Side-chain replacements in a minibinder against an Mrr N-terminal domain-containing protein

The target is an Mrr N-terminal domain-containing protein from Sphingobacteriaceae.

Target sequence: MATKEQIKAEIFFSMFKRLHAPVINDIVVVGIVRALLNKKYQYHLDTDEFNTIGDELADAHLFRWNDNGQLALTAEGLAYMTRFK

Starting binder sequence: MSEEEFVRELREMLKFAKANGADRYLLNVIYQMSSEDFDDEDKRELFRFVLRLFRRFVRRLRRRRQ

Structure prediction before any mutation:
């Protein structure tokens, strides 16, 4: 079982585990997040649940939905990540 | 496919993508897949995904040169 906070944490974790430091407009790769949650919590994240969590993150201004329907990092989200570490 | 061959194929994709100007999204997906210890089922799903993105990139690259 994974809590909503754990799912959000894995979304942010996926942004840290990249070749280059995350920047504004970097995109969440849902498949990576889903695999991380399965590995750590044996939890299957479905699309509706991801979209709900994404909406919460967008309401908090940490991410935004781009024109392709992808969850993209904002300036506020990037600043939050530096404290979350 | 052995773990060693899997990582080697991803690294070759990364090398090619870097050399040919792939965007941050593709580079980061390949990199993260090669650096995390996912279970085999997730690795296969992620590899199919990465391969689709990579092949699309290669097709676009070829069109641009024509």
């Amino acid at each position: 079982m994974a809590t909503k906070e754990q799912i959000k944490a894995e979304i942010f974790f996926s942004m840290f585990k990249r070749l280059h430091a995350p920047v504004i407009n970097d995109i969440v790769v849902v498949g990576i997040v889903r695999a991380l949650l399965n590995k750590k919590y044996q939890y299957h994240l479905d699309t509706d649940e991801f979209n709900t969590i994404g909406d919460e993150l967008a309401d908090a201004h940490l991410f935004r939905w781009n024109d392709n329907g992808q969850l993209a990092l904002t300036a506020e989200g990037l600043a939050y990540m530096t404290r979350f570490k | 496919m052995s773990e060693e061959e899997f990582v080697r194929e991803l690294r070759e994709m990364l090398k090619f993508a870097k050399a040919n100007g792939a965007d941050r999204y593709l580079l980061n997906v390949i990199y993260q897949m090669s650096s995390e210890d996912f279970d085999d089922e997730d690795k296969r799903e992620l590899f199919r995904f990465v391969l689709r993105l990579f092949r699309r990139f290669v097709r676009r690259l070829r069109r641009r040169r024509q």

All structures and binding outcomes described here are computed predictions, not measurements.

What happens when F38I and E41S are made in the starting design, the first reference? The binder's loop residue Phe38 rests against the target's Ile32, Ala35 and Leu36, while Glu41 in binder helix 3 has no lasting contact. The variant comes out far behind in the prediction and cannot be placed reliably on the target. Losing the ring may cost hydrophobic contact in this setting, but either replacement could be responsible. Both are dropped.

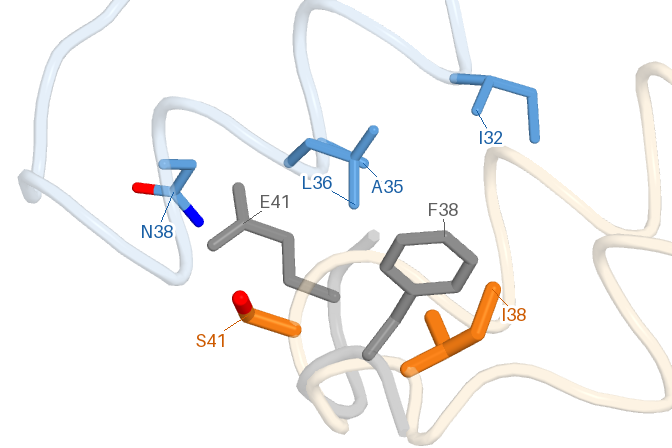
F38I and E41S with target Ile32, Ala35, Leu36 and Asn38, showing old side chains in gray, new ones in orange and target residues in blue. Dashes in these pictures mark polar contacts in a single prediction; the description keeps to bonds found in a majority of the models.

How do Q32E, F38M and L46K fare? Besides Phe38, they replace Gln32 in binder helix 2, which touches target Lys17 and Ile32, and Leu46 in binder helix 3, which touches target Gly31 and Ile32. Predicted affinity decreases sharply, and the reference stays. No dependable complex emerges, perhaps because two new charges would sit beside the target's nonpolar Ile32.

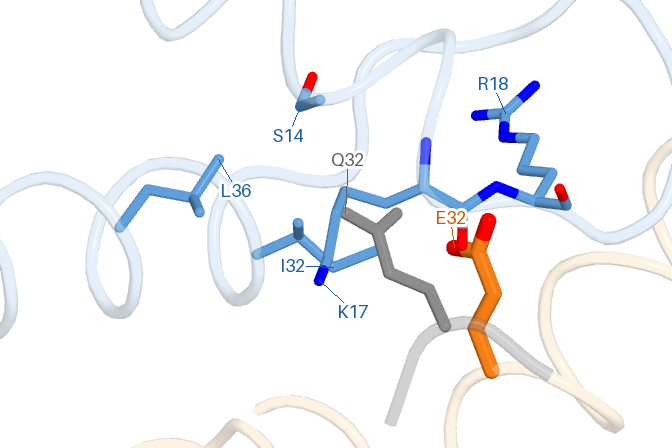
Q32E with target Ser14, Lys17, Arg18, Ile32 and Leu36.

What if F38I comes with F47Y and V50A? The binder again loses its ring against target Ile32, Ala35 and Leu36, whereas its Phe47 and Val50 in helix 3 make no regular contact. This variant falls far behind in the prediction and is set aside. Its placement is uncertain, and the cause could lie in the loop or in the binder's internal packing.

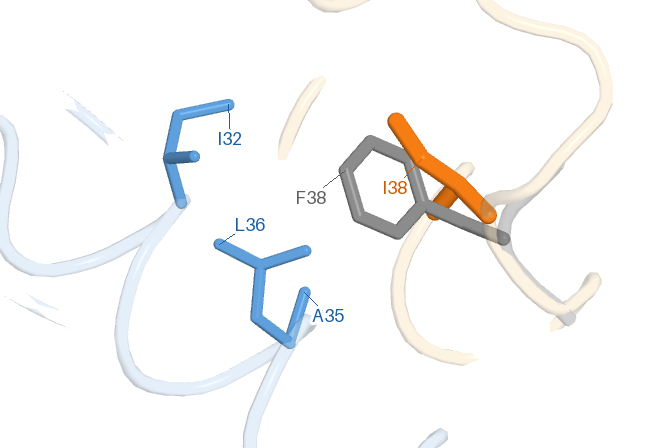
F38I with target Ile32, Ala35 and Leu36.

What does K18E do alone? Lys18, in binder helix 1, only grazes the target's Leu19. Predicted affinity increases greatly, and this variant becomes the reference. The new glutamate merely brushes target Leu19 and His20, so direct contacts explain little. A plausible reason is electrostatic: this target loop carries Lys17 and Arg18, and a negative charge should suit its surroundings better than a positive one.

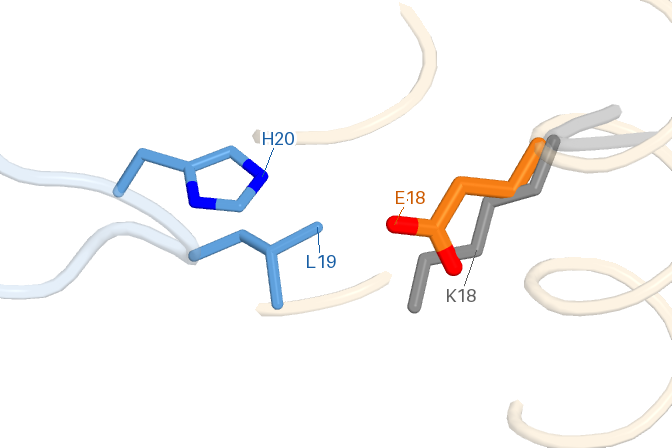
K18E with target Leu19 and His20.

With Glu18 in the binder, how do M33T, F38I and F47Y compare? Its Met33 in helix 2 and Phe47 have no lasting target contact, while its Phe38 covers target Ile32, Ala35 and Leu36. The variant comes out ahead in the prediction, and all three replacements are carried forward. Binder Thr33 lightly touches target Ile32, and binder Ile38 keeps only the contact with Ala35. Hydrogen bonds from binder Asp37 and Asp39 to target Lys39 and Asn38, respectively, disappear. These contacts do not explain the gain, but the fate of F38I evidently depends on the surrounding sequence.

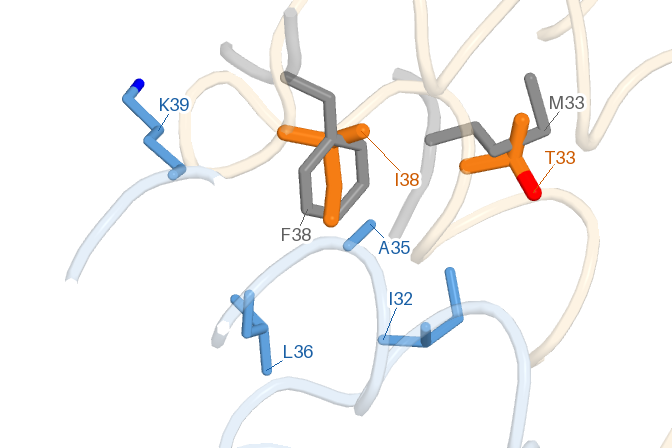
F38I and M33T with target Ile32, Ala35, Leu36 and Lys39.

Where does a round of E3Q, E18K and T33M lead? Glu3 in binder helix 1 has no regular target partner, binder Glu18 brushes target Leu19 and His20, and binder Thr33 grazes target Ile32. There is a large decrease in predicted affinity, so the reference stands. The variant finds no convincing position, possibly because positive charge returns near the target's basic loop, although this round cannot separate the replacements.

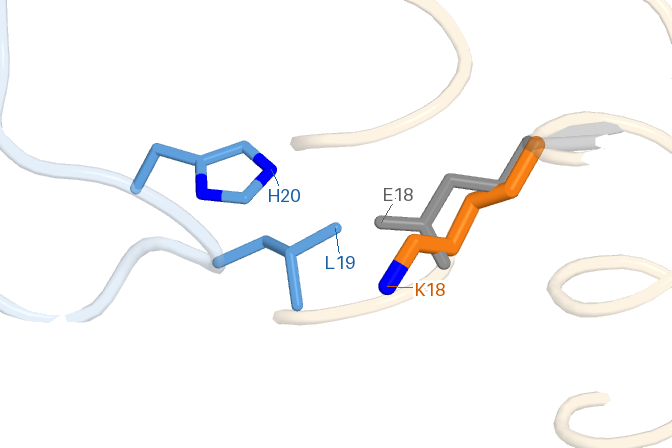
E18K with target Leu19 and His20.

What is the effect of E18W, N28L and D39Y? The binder's Glu18 skims target Leu19 and His20, its Asn28 in helix 2 lies against target Arg18, and its loop residue Asp39 touches target Lys39. The prediction puts the variant far behind, with no trustworthy arrangement, and it is discarded. Trading two acids and an amide for larger, more hydrophobic groups probably suits this positively charged surface poorly.

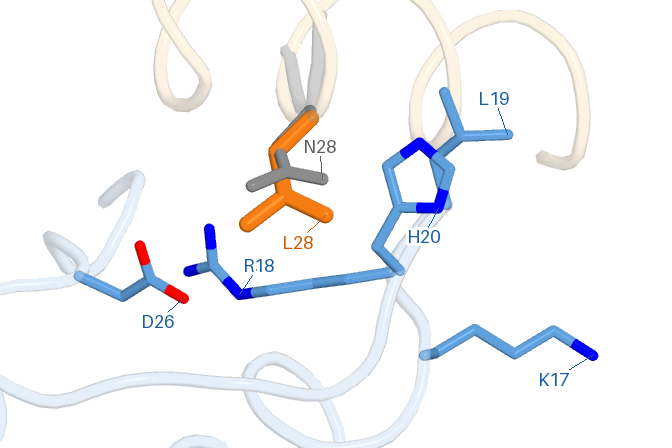
N28L with target Lys17, Arg18, Leu19, His20 and Asp26.

How does the binder respond to N28Q and D42I? Its Asn28 touches target Arg18, and its Asp42 in helix 3 sits against target Ala35 while hydrogen bonding to target Asn38. Predicted affinity decreases steeply, and neither replacement is kept. The new contacts cannot be read with confidence. Isoleucine has no side-chain group for hydrogen bonding, and the longer glutamine may fit less well, so either could contribute.

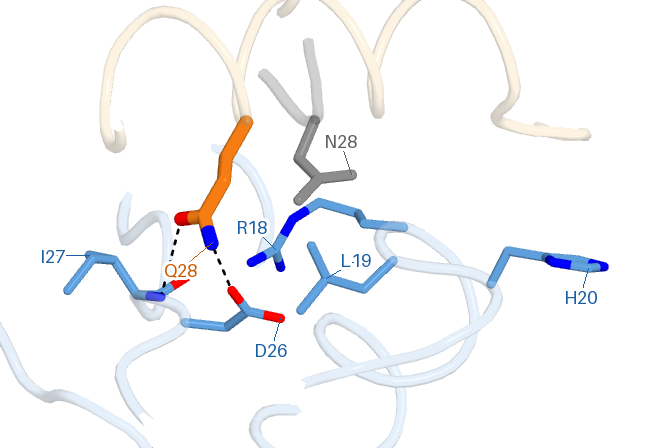
N28Q with target Arg18, Leu19, His20, Asp26 and Ile27.

What follows from E36R, D37E and I38M in the binder's loop? Its Glu36 has a backbone hydrogen bond with target Lys39, its Asp37 touches target Phe13, and its Ile38 meets target Ala35. The variant lands far behind in the prediction, leaving the reference in place. Its position on the target is unresolved. Repulsion between the new arginine and target Lys17 or Lys39 is one possible cause.

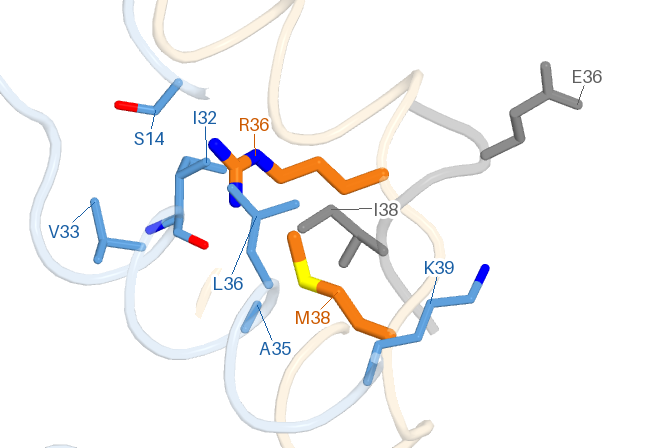
E36R and I38M with target Ser14, Ile32, Ala35, Leu36 and Lys39.

How do N28M and L46Y work out? Binder Asn28 lies against target Arg18, and binder Leu46 covers target Gly31 and Ile32. Predicted affinity decreases by a wide margin, and the pair is rejected. Without a reliable complex the reason is a guess: tyrosine may be too bulky against the target helix, or methionine may remove useful polarity beside the arginine.

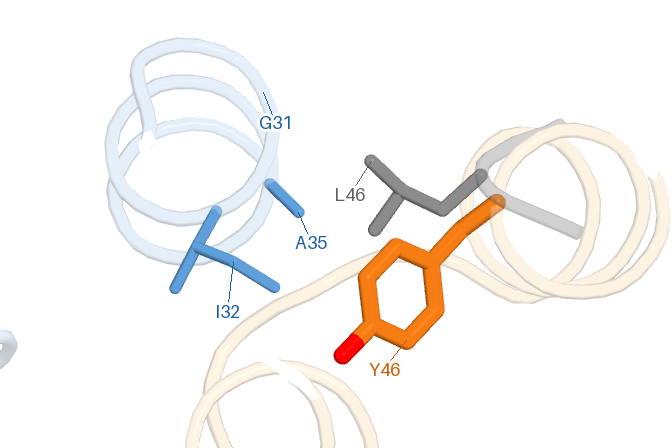
L46Y with target Gly31, Ile32 and Ala35.

What happens with E18K by itself? The binder's Glu18 has only glancing contact with target Leu19 and His20. The variant comes out far behind in the prediction, with no settled placement, so glutamate stays. This reversal is sufficient for a large loss without E3Q or T33M. Together with K18E, it supports the inference that charge matters here even with little direct contact.

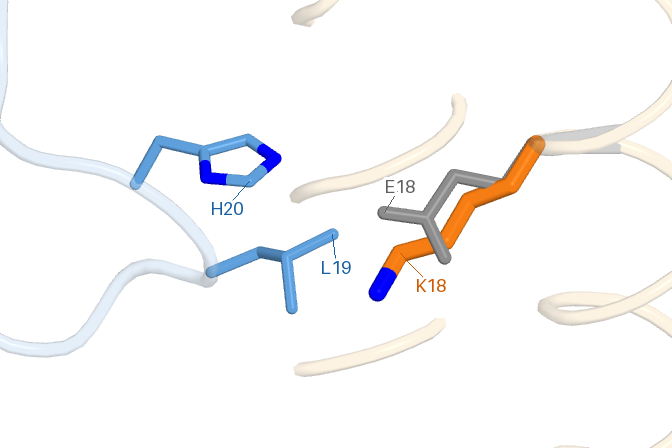
E18K beside the target's Leu19 and His20.

How does the pairing of R24Y and I38H fare? Arg24 in binder helix 2 forms a salt bridge with target Asp26, hydrogen bonds to the backbone of target Ala21 and leans on target Val23. Binder Ile38 touches target Ala35. Predicted affinity decreases greatly, and the reference is retained. No clear binding arrangement is found. Tyrosine cannot reproduce the salt bridge, and histidine brings polarity to a nonpolar contact, so both are plausible liabilities.

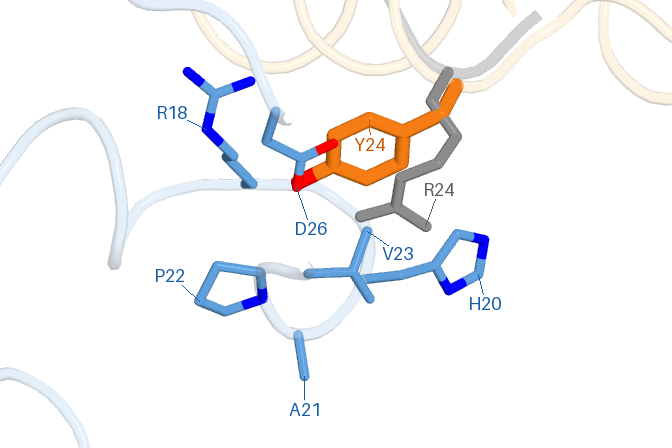
R24Y with target Ala21, Pro22, Val23 and Asp26.

What about L14Q with R24L? Leu14 in binder helix 1 rests on target Leu19, while binder Arg24 engages target Ala21, Val23 and Asp26. In the prediction this variant trails far behind, and it is not kept. Its contacts are too uncertain to describe. Leucine, like tyrosine, lacks arginine's charge, and glutamine may weaken the hydrophobic contact with the target's leucine, but neither effect is isolated.

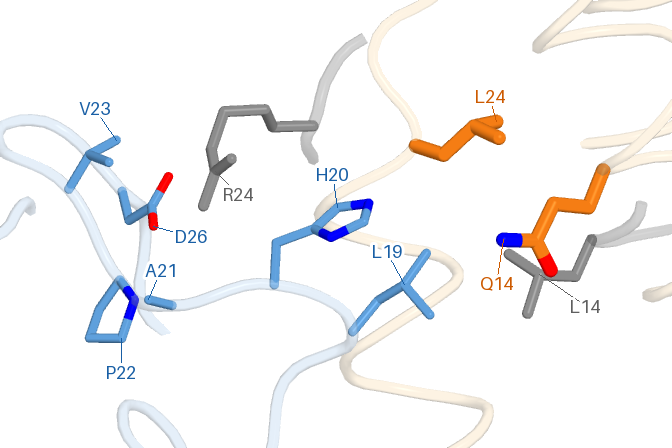
R24L and L14Q with target Leu19, Ala21, Val23 and Asp26.

What do S35T and L51R change? Neither Ser35 in binder helix 2 nor Leu51 in binder helix 3 touches the target consistently. Predicted affinity increases, and the pair joins the reference. The new side chains also lack steady partners, but binder Glu36 gains a salt bridge to target Lys17, and binder Asp39 regains its hydrogen bond to target Asn38. The benefit is probably indirect, perhaps through a shift in the binder's loop, and cannot be assigned to either replacement.

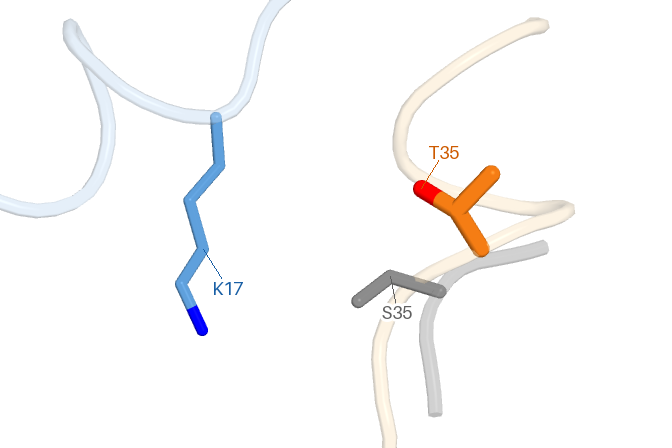
S35T with target Lys17.

How does D39Y do on its own? The binder's Asp39 now hydrogen bonds to target Asn38 and forms a salt bridge with target Lys39. The variant comes out far behind in the prediction, so aspartate remains. Tyrosine lies against both target residues but makes neither polar interaction. Binder Asp37 gains a backbone hydrogen bond to target Lys39, and binder Asp42 settles against target Asn38. However, binder Glu36 loses its packing with target Lys17 and Ile32, as does binder Ile38 with target Leu36. Aromatic bulk appears to be a poor substitute for charge pairing here.

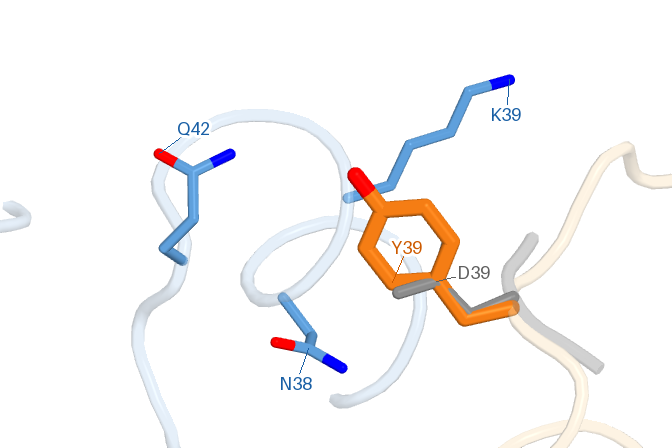
D39Y with target Asn38, Lys39 and Gln42.

What results from S34A and F49Q? Ser34 in binder helix 2 and Phe49 in binder helix 3 have no persistent target contact. Predicted affinity is essentially unchanged, and the reference stays. Neither new residue engages the target steadily, which may explain the tolerance. A hydrogen bond appears between binder Glu18 and target His20 without an evident net benefit.

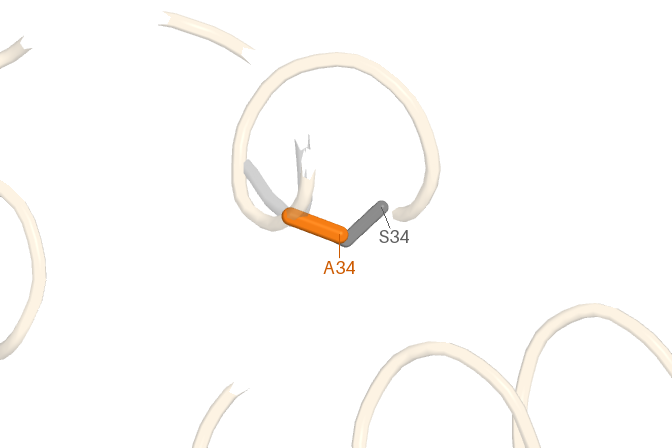
S34A, with no target residue near enough to be drawn.

The best design overall carries K18E, M33T, S35T, F38I, F47Y and L51R. It comes out far ahead of the start in the prediction, and its interface is modelled with confidence.

Final binder sequence: MSEEEFVRELREMLKFAEANGADRYLLNVIYQTSTEDIDDEDKRELYRFVRRLFRRFVRRLRRRRQ

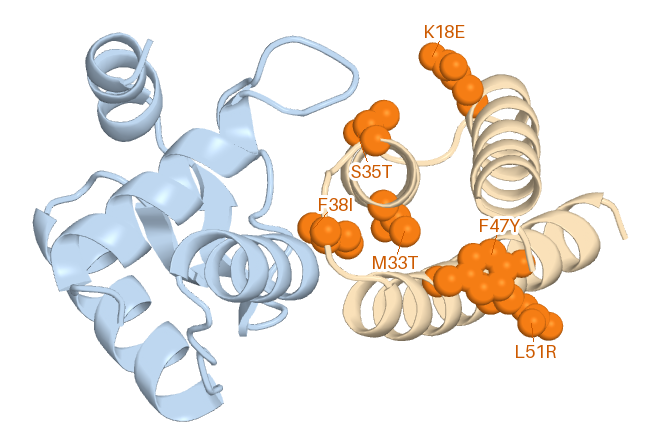
The whole final complex, with the target in pale blue, the binder in pale orange and side chains that differ from the start as orange spheres.

The predictions favor a binder that covers the target's nonpolar surface and matches the charges around it. In binder helix 2, Tyr25 and Val29 meet the target's Val29, Asn28 and Tyr31 lie against target Arg18, and Gln32 touches target Ile32 while hydrogen bonding to the backbone of target Ser14. Binder Ile38 supplies hydrophobic contact with target Ala35 and Leu36, as binder Leu46 does with target Gly31 and Ile32.

The clearest predicted preferences, each shown by a single replacement, are glutamate over lysine at binder position 18 and aspartate over tyrosine at binder position 39. The binder's Glu36 and Asp37 extend this acidic pattern by pairing with target Lys17 and Lys39. Keeping binder Arg24 opposite target Asp26 and binder Asp42 beside target Asn38 also seems favored, although that evidence comes from combined replacements. The predictions argue against adding positive charge near the target's basic residues, exchanging polar partners for hydrophobic bulk and, less certainly, putting charged or bulkier side chains against the target's Gly31 and Ile32.